# Editing a minibinder against a Streptomyces winged helix-turn-helix regulator

The starting design was a helical minibinder of 63 residues, which rested both ends of its chain against a winged helix-turn-helix transcriptional regulator from Streptomyces. All structures and binding outcomes described here came from computation, not experiment.

Target sequence: MLRTYSDEELLKQPVGYWTGVARELVVGSINDTLGTMGIRQPQWWVLNLINRSDDGLTRAELPAGLRHHVDSSVTDSVADDLTGRGWLAEGRDQRLRLTEEGSAALATLWERVPQTLARIRAGFSDAEYVQLINLLRRVVDNLDGHSDLD

Starting design: SVWQKLSEETREIYEEQFRKVFERHGLSESDLREFIDGLDTGDSEIISKYADMYNEVMDMYLP

The two are predicted to dock like this:
């Protein structure tokens, strides 16, 4: 149950505290979810990248395909980890593809990640969520950060 | 495919997100049904036809 405060009380609150706590809890919740399958975000990103590919990807194709800036040493380590788990297999064409076990693991995460994201925004209308994101983008822009969506 | 392994409850959750994205792009309910049928059967040509909408929904879940 979210306690209410006056506007005067809220105007005194430091944005740095609230963005810090919110970030830690959001990232922590996502990592906890991925951790139920023994992985972290780079594995999650690579699994989904390979899953959306037409017929698998080579290791060389992994860094360029990720939205997050991840170099080839990280993606090679991730490919090794996922192959070692038996979730990926490398064909004779050097393409990494999901195994049956990997597809099942990814399906489990596709069930769990949306639940975590739903908890994060629980009780928000779409309008409230859009406003939150735009206000955060304004703070980023005020501080000469990258406020554009790409 | 990962989609074919999902529970019905989970597929309904994703389908609702796809419906919202299809509507924003001016696509019809019949377009959405074609896409979902493609996911259900693993029809790569149909899935590729709607790749932009597929990727938009999936990117919401890749924090």
């Amino acid at each position: 149950m979210l306690r209410t405060y006056s506007d005067e009380e809220l105007l005194k609150q430091p944005v740095g505290y609230w963005t810090g706590v919110a970030r830690e809890l959001v990232v922590g919740s996502i990592n906890d979810t991925l951790g139920t399958m023994g992985i972290r975000q780079p594995q999650w990103w690579v699994l989904n990248l390979i899953n959306r590919s037409d017929d698998g990807l080579t290791r060389a194709e992994l860094p360029a395909g990720l939205r997050h800036h991840v170099d080839s040493s990280v993606t090679d380590s991730v490919a090794d980890d996922l192959t070692g788990r038996g979730w990926l297999a490398e064909g004779r064409d050097q393409r990494l593809r999901l195994t049956e076990e990997g597809s099942a693991a990814l399906a489990t995460l596709w069930e769990r990640v949306p639940q975590t994201l739903a908890r994060i925004r629980a009780g928000f209308s779409d309008a409230e969520y859009v406003q939150l994101i735009n206000l955060l983008r304004r703070v980023v822009d005020n501080l000469d950060g990258h406020s554009d969506l790409d | 495919s990962v989609w074919q392994k999902l529970s019905e409850e989970t597929r309904e959750i994703y389908e609702e997100q796809f419906r919202k994205v299809f509507e924003r792009h001016g696509l019809s309910e019949s377009d959405l049904r074609e896409f979902i049928d493609g996911l259900d059967t693993g029809d790569s040509e149909i899935i590729s036809k709607y790749a932009d909408m597929y990727n938009e929904v999936m990117d919401m879940y890749l924090p």

Near the binder's N-terminus, Val2, Lys5, Leu6, Thr10 and Tyr14 lined the helical stretch around target Ala107, Trp110 and Glu111. In the binder's third helix, Met58 also lay against target Trp110, and Asp59 formed a salt bridge with target Arg52. The last three residues settled around target Trp44. Below, target residues are always labelled as such, and the baseline is the best design up to that point.

1. Isoleucine in place of Leu62 and valine in place of Pro63 made predicted binding stronger. Ile62 kept target Asn48 but let go of target Trp44. Val63 retained proline's contacts, reached target Leu117 and added a backbone hydrogen bond to target Trp44. Removing the proline ring may have let the tail settle better. Both edits entered the baseline.

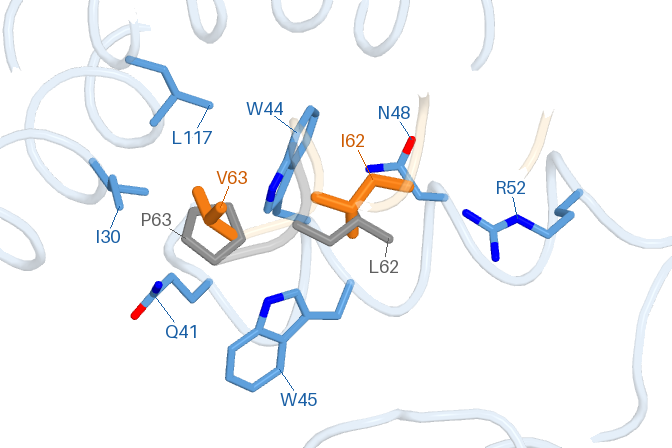
Positions 62 and 63, with old side chains in gray and the new isoleucine and valine in orange, near target Trp44, Asn48 and Leu117 in blue. Here and below, any dashes link polar atoms that lie close in one sampled model; a bond that most other predictions lack is treated as absent in the text.

2. With phenylalanine in place of Lys5 and tyrosine in place of Lys20, the variant underperformed in silico. Phe5 lost the salt bridge to target Glu100 and the contact with target Ala107, while position 20 stayed off the interface. Ser7 also lost its backbone hydrogen bond to target Glu111, suggesting that the ring unsettled the loop.

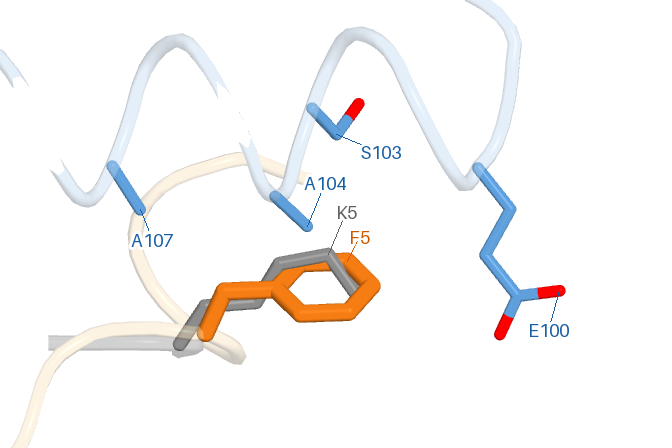
Phenylalanine in place of Lys5, beside target Glu100, Ser103, Ala104 and Ala107.

3. Leucine in place of Asp59 and threonine in place of Ile62 came out behind in the prediction. Leucine touched target Arg52 but could not pair with its charge, and Asn55 lost its hydrogen bond to that arginine. Thr62 kept target Asn48 and added target Trp45, so the missing polar bonds seemed the likelier cause.

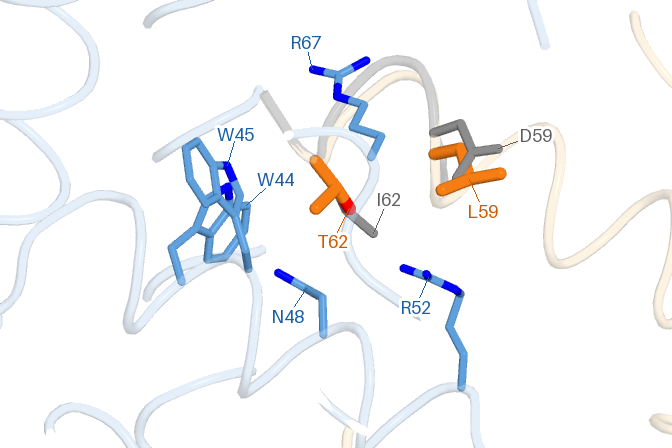
Leu59 and Thr62, with target Trp45, Asn48, Arg52 and Arg67.

4. Predicted binding was far weaker with alanine in place of Glu12, aspartate in place of Gln17 and phenylalanine in place of Tyr54. The first two had no stable target contact. Phe54 pressed against target Asn48, Arg52 and Trp110, while Val63 lost its hold on target Trp44 and Leu117. The new packing may have displaced the tail, or aspartate may have destabilized the first helix.

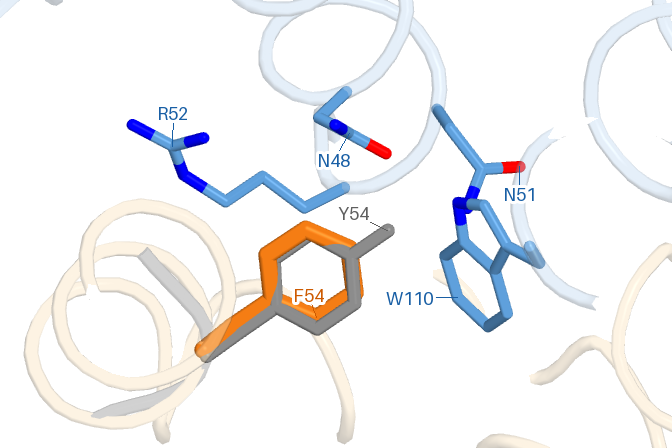
Phe54 among target Asn48, Arg52 and Trp110, with the old binder laid onto the new pose.

5. A variant with methionine in place of Val2 and valine in place of both Tyr54 and Tyr61 fell far behind in the prediction. Met2 lost target Ser103, Val54 made no lasting contact, and Val61 exchanged target Pro114 and Leu117 for target Trp44. Valine was probably too short to cover the patch where Tyr61 had lain.

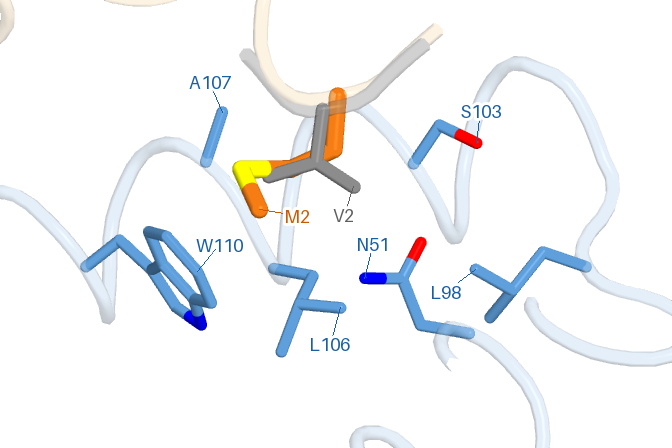
Methionine in place of Val2, near target Ser103, Leu106, Ala107 and Trp110.

6. Histidine in place of Thr10 and tyrosine in place of Asp59 underperformed by a wide margin in silico. His10 still lay against target Glu111, but Tyr59 only grazed target Arg52, and Asn55 lost that arginine too. As in variant 3, removing the carboxylate appeared to undo a small polar network.

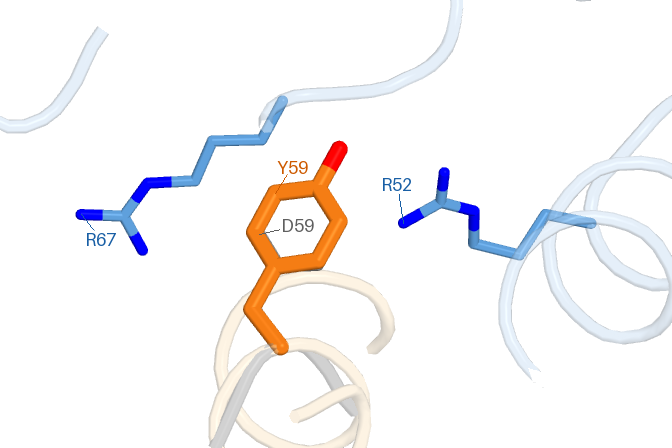
Tyrosine in place of Asp59, with target Arg52 and Arg67.

7. Glycine in place of Ser7, serine in place of Met58 and histidine in place of Asp59 weakened predicted binding. Gly7 preserved the backbone hydrogen bond to target Glu111, which needed no side chain. The likelier costs lay in the third helix, where Ser58 gave up the hydrophobic contact with target Trp110 and His59 gave up the salt bridge.

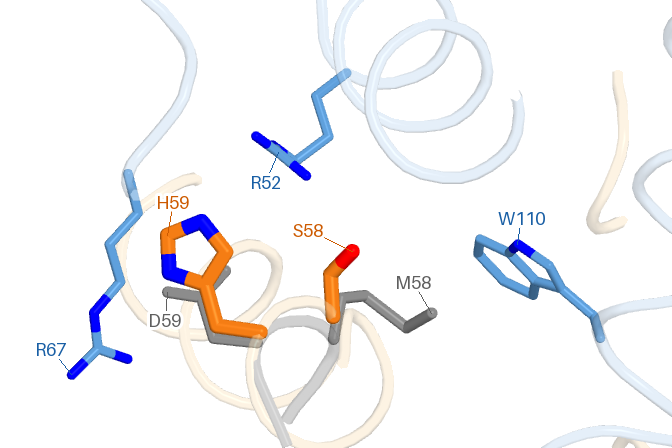
Ser58 and His59, with target Arg52, Arg67 and Trp110.

8. With isoleucine in place of Leu6 and lysine in place of both Glu23 and Ala51, the variant outperformed the baseline in silico. Ile6 kept target Ala107 and Trp110 and added target Glu111, to which Ser7 and Thr10 gained hydrogen bonds. Lys51 brushed target Arg52 and Asp54, and Lys23 had no regular partner on the target. Isoleucine's branching may have seated the loop better, though it was not tested alone. All three edits were carried forward.

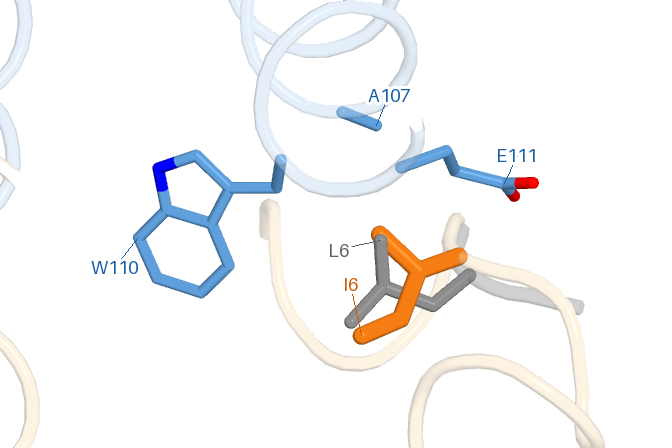
Isoleucine in place of Leu6, beside target Ala107, Trp110 and Glu111.

9. Valine in place of Trp3 and glutamine in place of Thr10 left predicted binding far weaker. The binder could not be placed reliably, so there were no new contacts to interpret. In the baseline, Trp3 had only skimmed target Trp110, whereas Thr10 had both touched and hydrogen-bonded to target Glu111, a fit that longer glutamine may have spoiled.

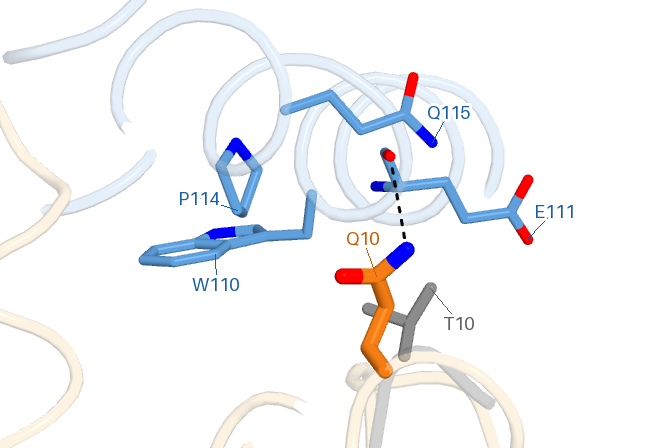
Glutamine in place of Thr10, with target Trp110, Glu111, Pro114 and Gln115.

10. The combination of phenylalanine in place of Tyr14, arginine in place of Lys20 and aspartate in place of Tyr61 came out behind in the prediction. Phe14 kept its ring contacts but lacked the hydroxyl that had bonded to the backbone of target Trp110. Charged Asp61 left the nonpolar patch of target Pro114 and Leu117. New salt bridges, including one from Arg20 to target Asp126, apparently did not compensate.

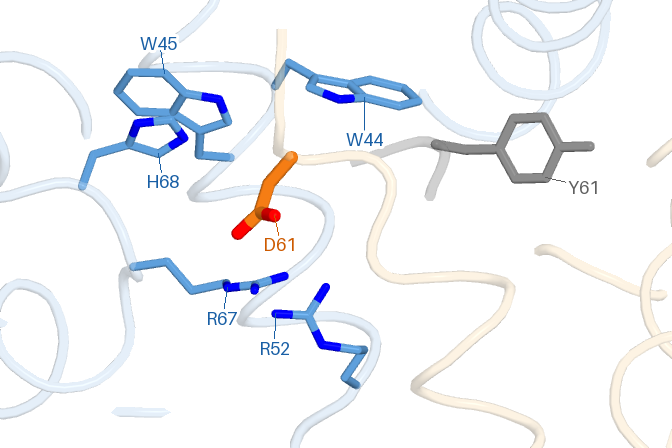
Asp61 with target Trp45, Arg67 and His68, the old binder overlaid on the new pose.

11. Asparagine in place of Val2, tyrosine in place of Ile6 and methionine in place of Val63 underperformed in silico. Polar Asn2 held only target Ala107, which Tyr6 no longer reached. Met63 kept valine's packing but traded backbone hydrogen bonds to target Gln41, Trp44 and Trp45 for one to target His68. Both ends of the binder seemed to have loosened.

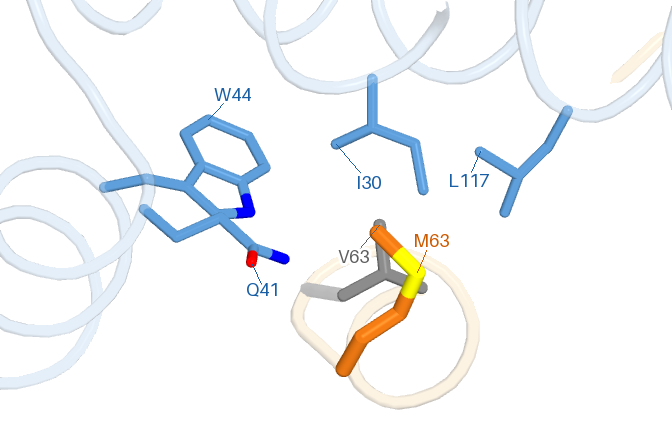
Methionine in place of Val63, among target Ile30, Gln41, Trp44 and Leu117.

12. With tryptophan in place of Tyr14, leucine in place of Lys20 and phenylalanine in place of Tyr54, predicted binding was much weaker. Trp14 reached additional residues, target Trp44 and Val113, and Phe54 packed as in variant 4, while Leu20 sat clear. But the binder shifted, breaking the salt bridge between Asp59 and target Arg52. Local gains probably came at the expense of overall fit.

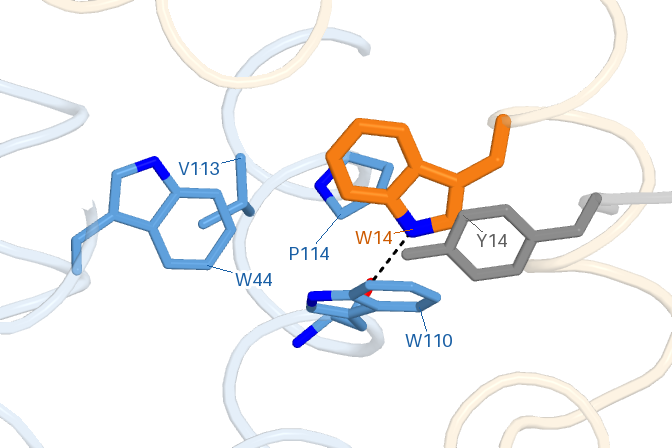
Tryptophan in place of Tyr14, near target Trp44, Trp110, Val113 and Pro114.

13. Leucine in place of Ser7, lysine in place of Tyr14 and tryptophan in place of Ile62 came out far behind in the prediction. No dependable arrangement of the complex emerged. The edits removed a hydroxyl bonded to target Glu111, took a ring off target Trp110 and added bulk near target Asn48, and any of these could have mattered.

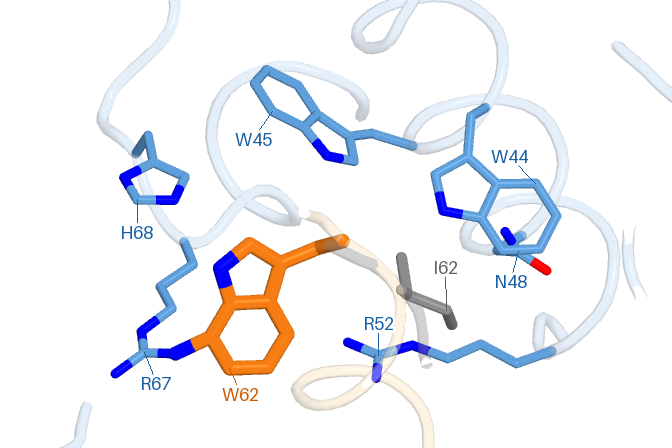
Tryptophan in place of Ile62, with target Trp44, Trp45 and Asn48.

14. A variant carrying lysine in place of Thr10, phenylalanine in place of Lys51 and glutamine in place of Ile62 heavily underperformed in silico. Its position on the target was uncertain, so contacts could not explain the result. Lysine might seem a natural partner for target Glu111, yet this variant fared like those with other large residues at position 10.

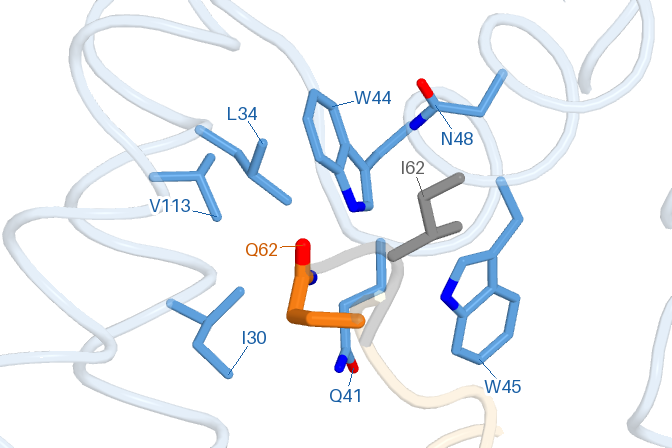
Glutamine in place of Ile62, with target Gln41, Trp44, Trp45 and Asn48.

15. Methionine in place of Lys5, asparagine in place of Ser7 and glutamate in place of Tyr54 came out ahead in the prediction. Met5 gave up the salt bridge to target Glu100 but, unlike phenylalanine, stayed on target Ala107. Asn7 kept serine's hydrogen bonds to target Glu111 and also nestled against it, while Glu54 made no stable contact. A closer loop fit may have outweighed the hydrogen bonds lost by Thr10 and Val63. All three edits joined the baseline.

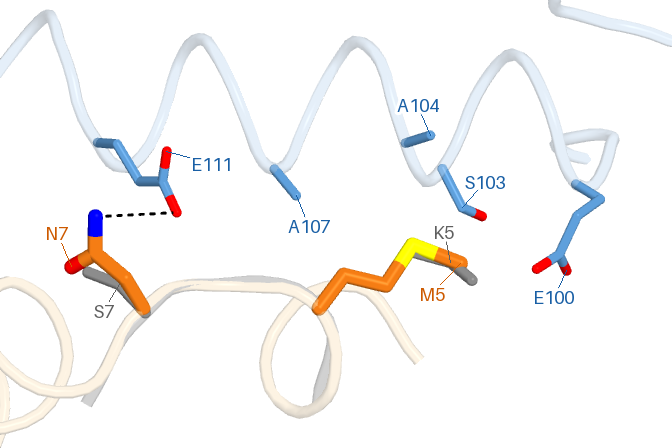
Met5 and Asn7, beside target Glu100, Ala107 and Glu111.

16. Predicted binding became far weaker with arginine in place of Val2, methionine in place of Ile6 and tryptophan in place of Tyr61. Trp61 added target Trp110, but Arg2 lost target Asn51, Ser103 and Leu106, Met6 merely grazed target Glu111, and Met5 came away. The longer side chains likely lifted the loop off the target helix.

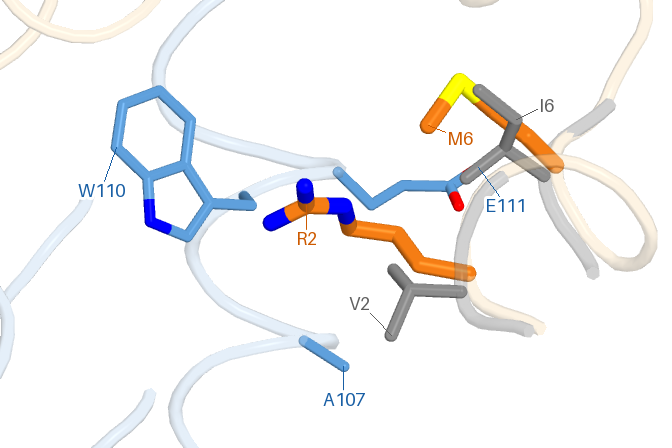
Arg2 and Met6 near target Ala107, Trp110 and Glu111, with the old binder superimposed on the new pose.

17. Histidine in place of both Ile6 and Asn7 fell far behind in the prediction. Both histidines hydrogen-bonded to target Glu111, but His6 lost target Ala107, and Val2 slipped off target Ser103 and Leu106. Extra polar bonds seemed a poor exchange for close nonpolar packing.

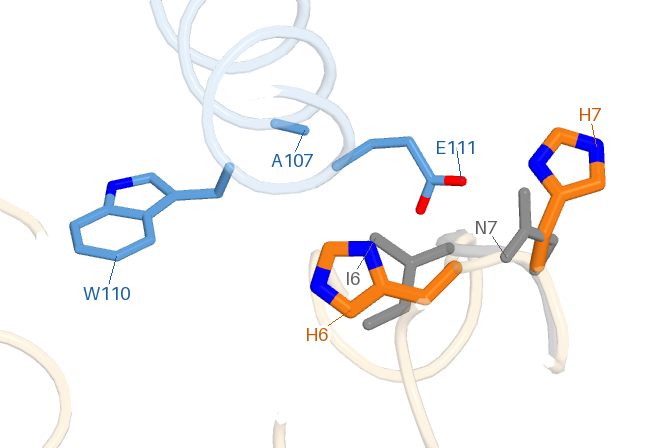
His6 and His7 near target Ala107, Trp110 and Glu111, with the old binder laid onto the new pose.

Variant 15, which also carried the edits of variants 1 and 8, was the best overall. It came out far ahead of the start in the prediction, with a confidently modelled interface.

Final design: SVWQMINEETREIYEEQFRKVFKRHGLSESDLREFIDGLDTGDSEIISKYKDMENEVMDMYIV

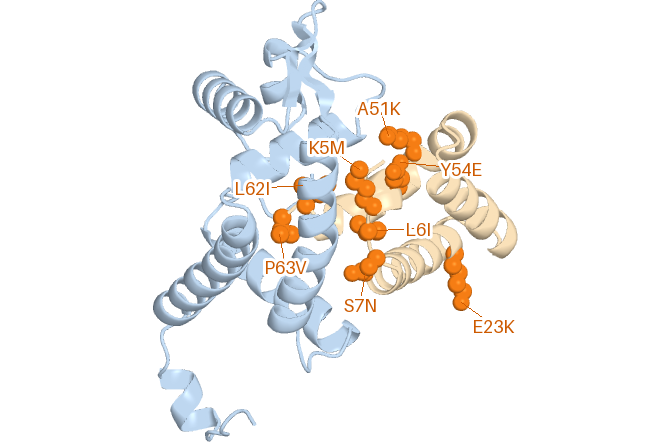
The final complex, with the target in pale blue, the binder in pale orange and side chains that differ from the start as orange spheres.

Because edits always came in groups, preferences at single positions remain inferences. Along target Ser103 to Glu111, the predictions favored compact, branched Val2 and Ile6, flexible Met5, and small polar Asn7 and Thr10. They favored Tyr14 and Met58 against target Trp110, Tyr61 over target Pro114 and Leu117, and Asn55 with acidic Asp59 at target Arg52. At the tail they preferred branched, nonpolar Ile62 and Val63, with the terminal backbone bonded to target Trp44 and Trp45.

The predictions went against variants with long or polar residues at position 2, rings at 5 or 6, larger residues at 10, phenylalanine at 54, or any tested replacement of Tyr14, Asp59 or Tyr61. Above all, they favored keeping both ends of the binder seated over adding contacts that displaced either one.